The target is a helix-turn-helix transcriptional regulator from Lactobacillales.

Target sequence: MTTWKKFKKSITSIPEDEMTIIDTLSYLQSERIRRGISQKYLAEKIGMKQPQLAKIERMESVPSLTTLNRYAHGLGLEIRMQIIPESKLTSN

Starting minibinder sequence: SNNKSPAQKEIVKILRKIFEKAFKDFKEDMKEVIEEYGEEVKELVKEIIIYVENGSKLLFNRLAKQL

The two are predicted to dock like this:
Amino acid sequence: MTTWKKFKKSITSIPEDEMTIIDTLSYLQSERIRRGISQKYLAEKIGMKQPQLAKIERMESVPSLTTLNRYAHGLGLEIRMQIIPESKLTSN
Amino acid sequence: SNNKSPAQKEIVKILRKIFEKAFKDFKEDMKEVIEEYGEEVKELVKEIIIYVENGSKLLFNRLAKQL
């Protein structure tokens, strides 16, 4: 386990669902940057004002699932969710 | 609101230094990965560093807002 992964695990004051949102945003933002897409261009493509997108990308506003889907769709990506039983966390 | 006392501002500065060190340590881990596995992993490591840097900023901002 990397020192970064250990450091993240030590943070217990952030709920698990918000940690998931942070991980999702980190991935989406890294994809935007890798593709050379500006905040301005993406915001316009998904029907959002650039200052609003900037706040989301700094986690100043916690994005809804709808917002995350709009972000992903603007990059040609799709977010898929699975529902799994808690008692089946490990598969045989 | 963002009304922070002088003591809370000092805690935020300490938190920032903690995050800067954690990211620096992570980058040293990635240097070791490149040394061990060579050029085959360089592009993957660059992508991971960007992802972790973005996550570090988001985590810091979220924690600083709690203070």

All structures and binding effects here are computed predictions, not measurements.

The first variant carries F26M, in helix 1 of the binder, where F26 rests against the target's W4. According to the structural model, the mutation decreases binding relative to the parent, meaning the best design so far, here the starting sequence. The variant has no reliable bound pose, so its contacts are unknown. Flexible methionine may be a poor substitute for a flat ring beside tryptophan.

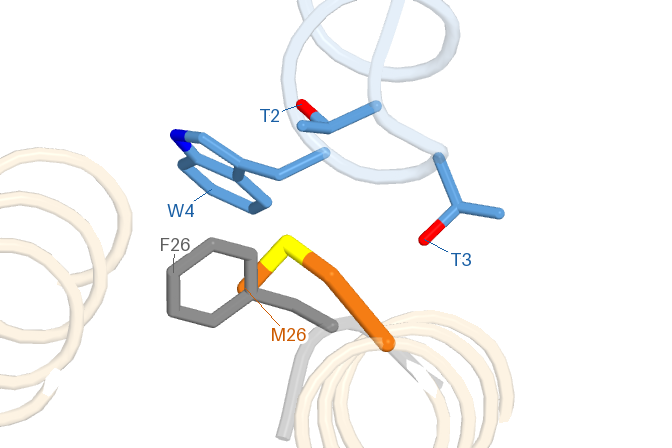
F26M laid onto the parent's pose, with the old side chain in gray, the new one in orange and target residues T2, T3 and W4 in blue. Only one of the repeated predictions is pictured each time, with dashes for its possible hydrogen bonds; the text follows the consensus of the predictions, so the two can differ.

F19L changes another helix 1 phenylalanine, which touches the target's F7. The predicted interface is likely worse than the parent's. The binder cannot be placed with confidence, but a reasonable guess is that leucine, though still hydrophobic, lacks the reach and broad face that let two aromatic rings pack together.

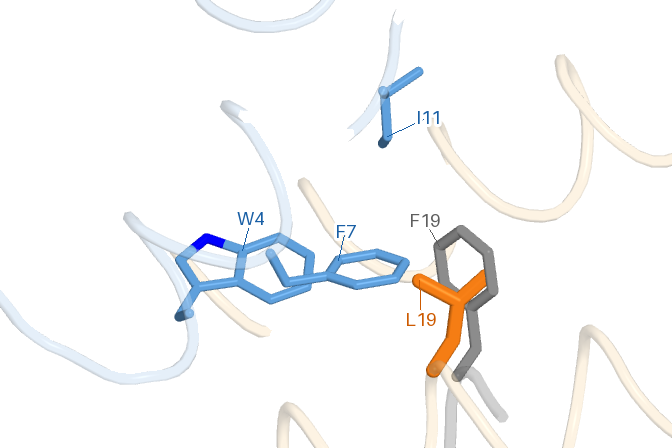
F19L, with target residues W4, F7 and I11.

Over in helix 2, E47V replaces a glutamate that only grazes the target's R34. The computed verdict is a loss, with no dependable pose to inspect. Opposite charges can attract without much direct contact, so the glutamate may contribute more than its light touch suggests.

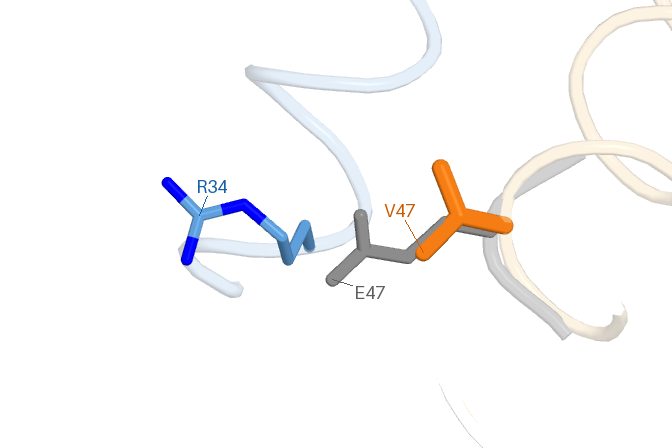
E47V overlaid on the parent's pose, beside the target's R34.

L59V shortens a helix 2 leucine that nestles among the target's W4, K8, M19 and I22. The model predicts weaker binding. How this variant would sit is uncertain, but valine is one carbon smaller and branches close to the backbone, so it probably cannot span the same largely hydrophobic patch.

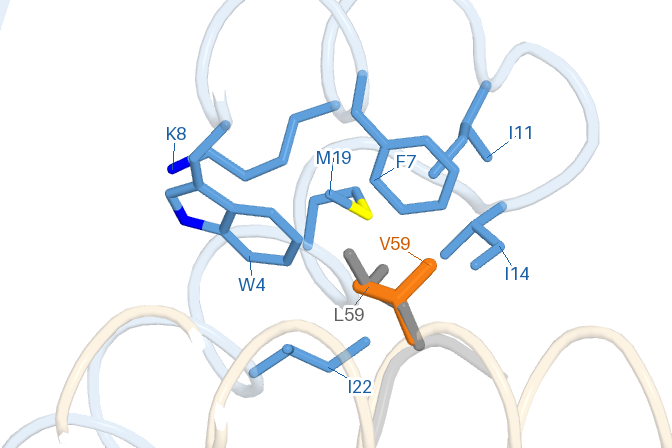
L59V amid target residues W4, F7, K8, I11, I14, M19 and I22.

F26N swaps the binder's ring next to the target's W4 for a small polar amide. The modelled interface comes out poorer than the parent's, and no convincing complex emerges. Asparagine offers little nonpolar surface and needs hydrogen-bond partners, which would make it an awkward cover for tryptophan.

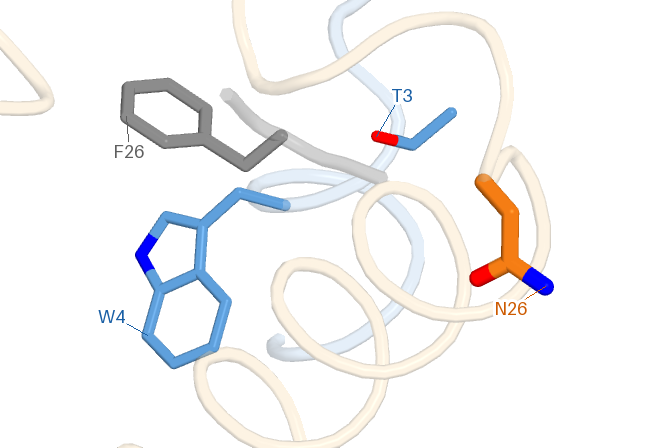
F26N superimposed on the parent's pose, near target residues T3 and W4.

At the same contact with the target's W4, F26R introduces a long, positively charged side chain. The prediction is a loss, again without a trustworthy pose. Arginine can stack on tryptophan, but it fares worse than phenylalanine here, as methionine and asparagine do. The missing aromatic ring is a plausible common cause.

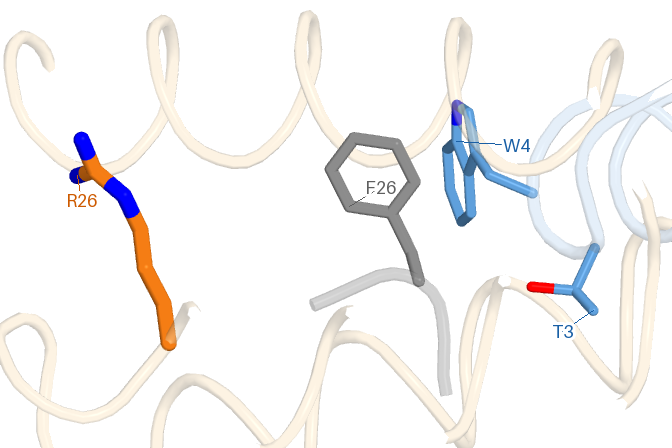
F26R placed on the parent's pose, with target residues T3 and W4.

D29Y alters a helix 1 aspartate that lies against the target's T3 and hydrogen-bonds to both its side chain and its backbone. In the model, the mutation reduces binding. The bound arrangement is unresolved, though a bulky tyrosine seems unlikely to reproduce the hydrogen bonds of a compact carboxylate.

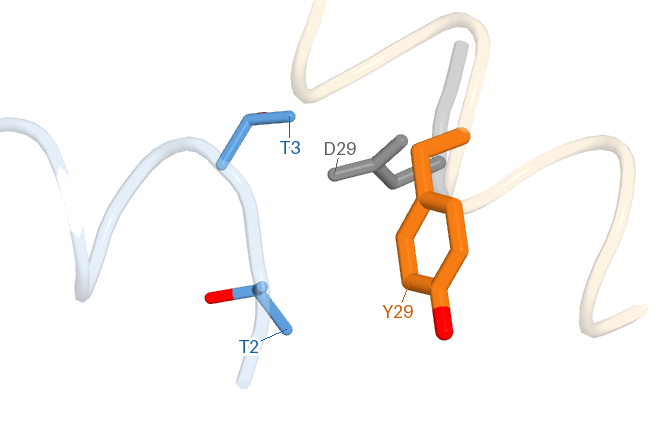
D29Y laid over the parent's pose, next to target residues T2 and T3.

A22Y puts a large ring in place of a helix 1 alanine that touches the target's F7. The interface is expected to be worse than the parent's, and the model settles on no clear pose. Although tyrosine often pairs well with phenylalanine, there may be room here for little more than a methyl group.

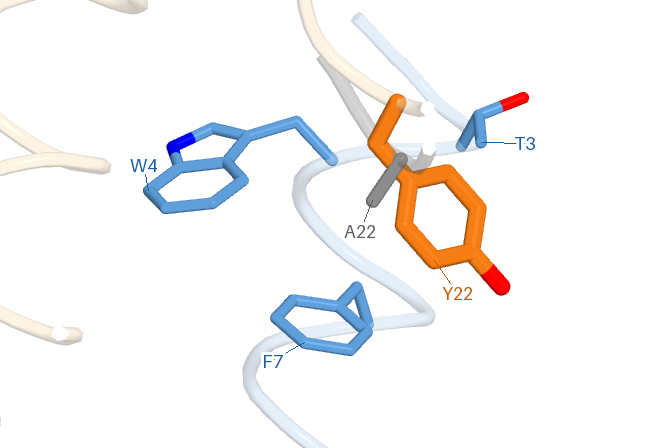
A22Y, with target residues T3, W4 and F7.

A22K gives that same alanine site, facing the target's F7, a flexible, charged lysine. The computed result is a loss. No reliable contacts can be read from it, but two chemically different large residues both fall short, which suggests limited space. Burying a charge could add to the cost.

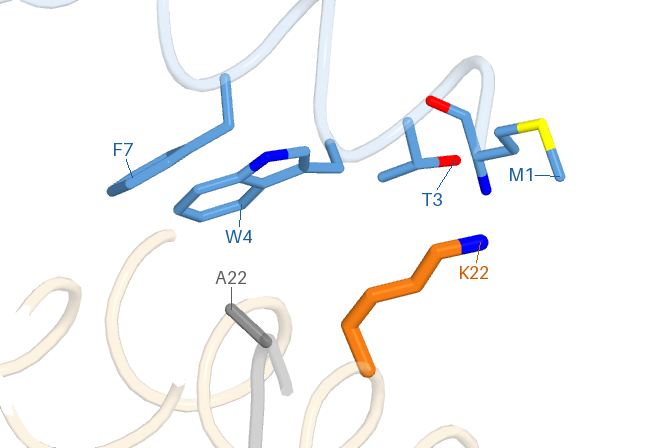
A22K, with target residues M1, T3, W4 and F7.

V52M lengthens a helix 2 valine that leans on the target's W4. The structural model has binding decrease, so the starting sequence remains the parent. With the variant's placement in doubt, the reason can only be inferred: a longer side chain may crowd a tryptophan that already has neighbors from both binder helices.

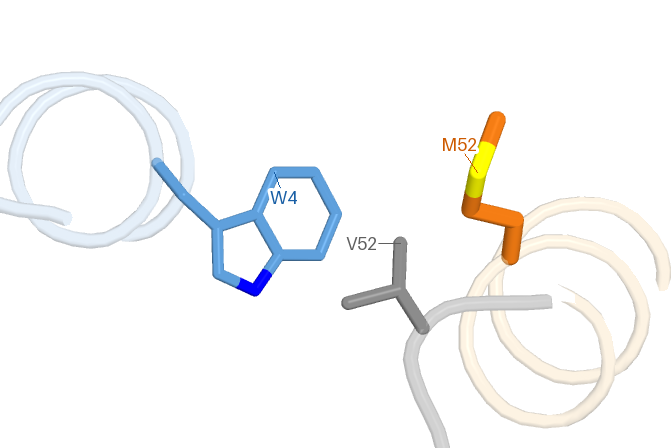
V52M beside the target's W4.

D29E keeps the charge of the aspartate that hydrogen-bonds to the target's T3 and adds a methylene group. The predicted interface is likely better than the parent's, and this variant becomes the new parent. The binder's E29 retains the hydrogen bonds to the side chain and backbone of T3, while its packing shifts to the target's T2. The extra length apparently lets it lie along one threonine while bonding to the next.

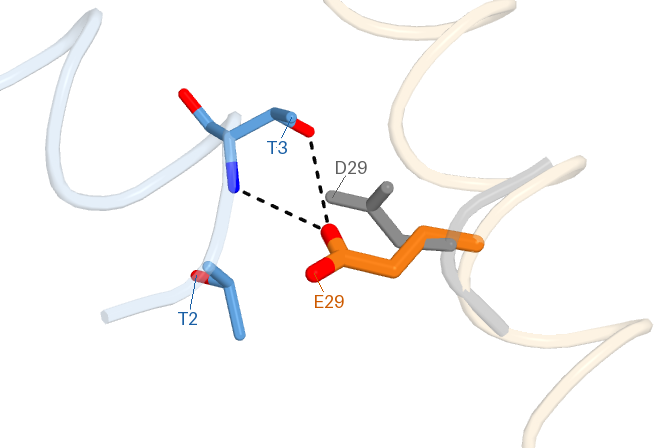
D29E, with target residues T2 and T3.

With D29E in place, S56Y enlarges a helix 2 serine that sits against the target's W4. The modelled verdict is a loss, and serine stays. The tyrosine reaches the target's F7 as well as W4, and the binder's N54 gains a hydrogen bond to the backbone of target S26. However, binder residues L58, L59 and R62 lose their packing against the target's M59, K8 and I22, respectively. The ring may act as a wedge, adding local contact while unsettling the helix farther along.

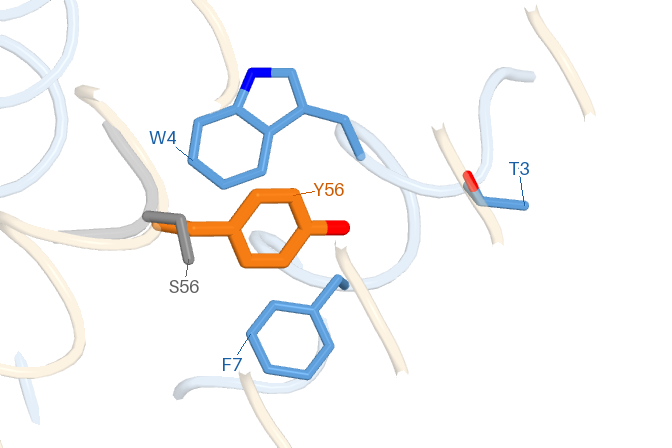
S56Y, with target residues T3, W4 and F7.

N54V replaces a polar helix 2 asparagine, in contact with the target's S26 and Q29, with a compact hydrophobic residue. According to the model, binding increases by a large margin, and N54V joins D29E in the parent. Valine keeps both neighbors and adds the target's S30. Elsewhere, the binder's F19 picks up target W4 and I11, and its I50 picks up target R34.

Some contacts disappear: the backbone hydrogen bond from binder G55 to target S26, and the packing of binder L58 and L59 against target I22 and K8, respectively. Even polar target residues have carbon surfaces, and valine may cover these without the cost of stripping water from an amide. The distant changes suggest that the whole binder also seats itself a little differently.

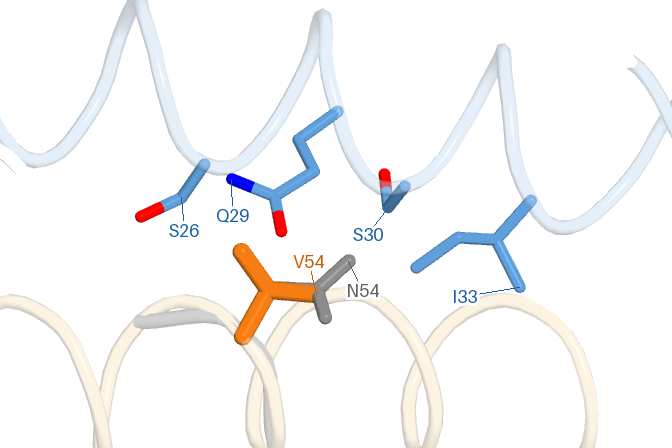
N54V, with target residues S26, Q29, S30 and I33.

E29Q removes the charge from the binder glutamate that touches the target's T2 and hydrogen-bonds to T3. The computed interface is about equal to the parent's, so glutamate is kept. Glutamine makes the same contacts, and the backbone of binder F26 gains a hydrogen bond to target T3. Length and hydrogen bonding seem to matter more here than charge.

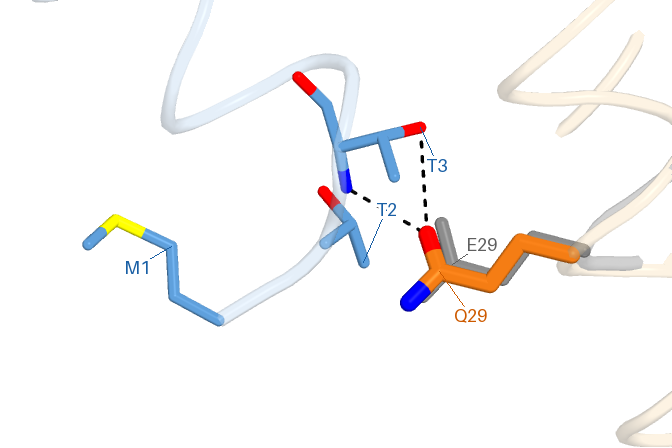
E29Q, with target residues M1, T2 and T3.

F26G strips away the binder side chain that, in the current parent, meets both T2 and W4 of the target. The prediction is a large loss, leaving no credible pose. As with the other substitutions here, the aromatic surface is gone, and glycine may also destabilize helix 1.

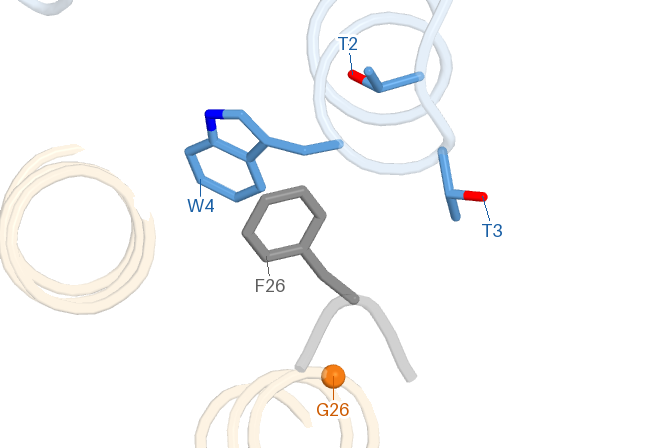
F26G, with target residues T2, T3 and W4.

Y51I exchanges a helix 2 tyrosine lying on the target's S26 and Y27 for a branched aliphatic residue. Modelled binding is essentially unaffected, and the parent keeps its tyrosine. Isoleucine holds both contacts and adds the target's S30. Binder E29 gains packing with target T3, and binder G55 recovers its hydrogen bond to target S26, while binder V54 and L59 lose touch with target S30 and W4, respectively. These shifts may roughly cancel.

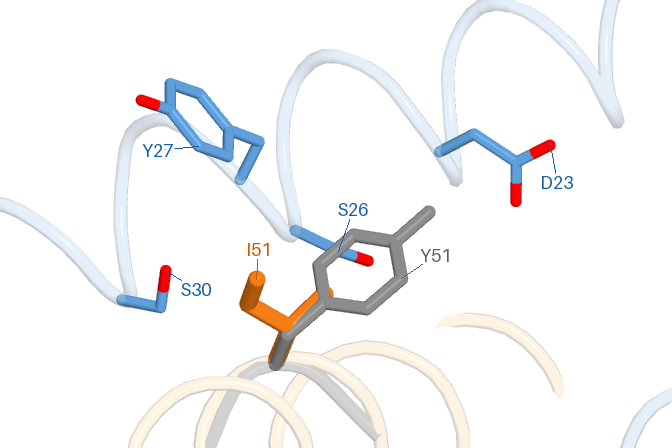
Y51I, with target residues D23, S26, Y27 and S30.

L59F puts an aromatic ring where the binder's leucine now contacts the target's W4, I11 and M19. The predicted interface is far worse than the parent's, so leucine remains. Phenylalanine keeps I11 and M19 and reaches the target's I14, but gives up W4. In helix 1, the binder's I18 and F19 both lose the target's F7, and F19 also loses W4. The bulkier residue probably pushes this hydrophobic cluster apart. Together with L59V, the result points to a site sized for leucine.

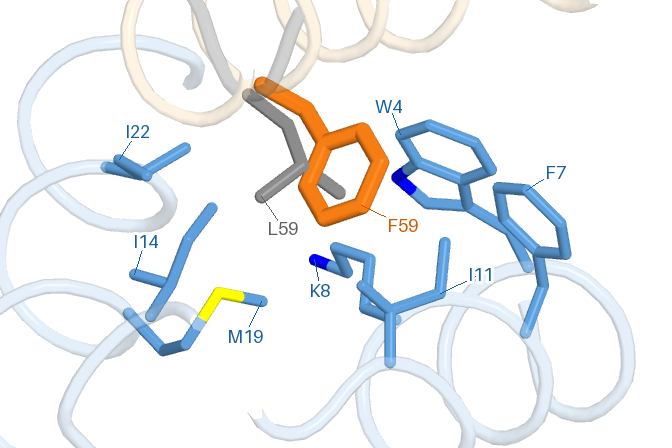
L59F amid target residues W4, F7, K8, I11, I14, M19 and I22.

The best design of the series carries D29E and N54V. It ranks far above the start in the predictions, and its interface is modelled with confidence.

Final sequence: SNNKSPAQKEIVKILRKIFEKAFKDFKEEMKEVIEEYGEEVKELVKEIIIYVEVGSKLLFNRLAKQL

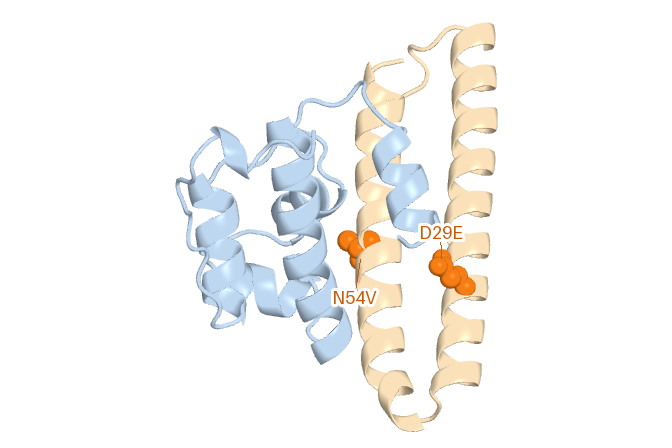
The whole final complex, with the target in pale blue, the binder in pale orange and the side chains changed by D29E and N54V as orange spheres.

The predictions favor a binder that fits closely around the target's W4, F7 and I11. That means phenylalanine at binder positions 19 and 26, and leucine at 59, where both a smaller and a larger side chain do worse. The neighboring binder residues A22, V52 and S56 are best kept compact, since every enlargement tried there lowers predicted binding.

Against the target helix bearing S26, Q29 and S30, the model strongly prefers valine to asparagine at binder position 54, while position 51 accepts tyrosine or isoleucine. At binder position 29 it favors glutamate or glutamine, long enough to touch the target's T2 while hydrogen-bonding to T3. Glutamate is also preferred to valine at position 47, near the target's R34.

Toward the end of helix 2, the binder's R62 forms a modelled salt bridge with the target's E18, and binder N61, R62, K65 and Q66 hydrogen-bond to the target backbone, though no variant tests their importance. What the predictions most consistently discourage is removing the aromatic rings of helix 1 or adding bulk around the target's W4 and F7, where a new local contact can come at the expense of others across the interface.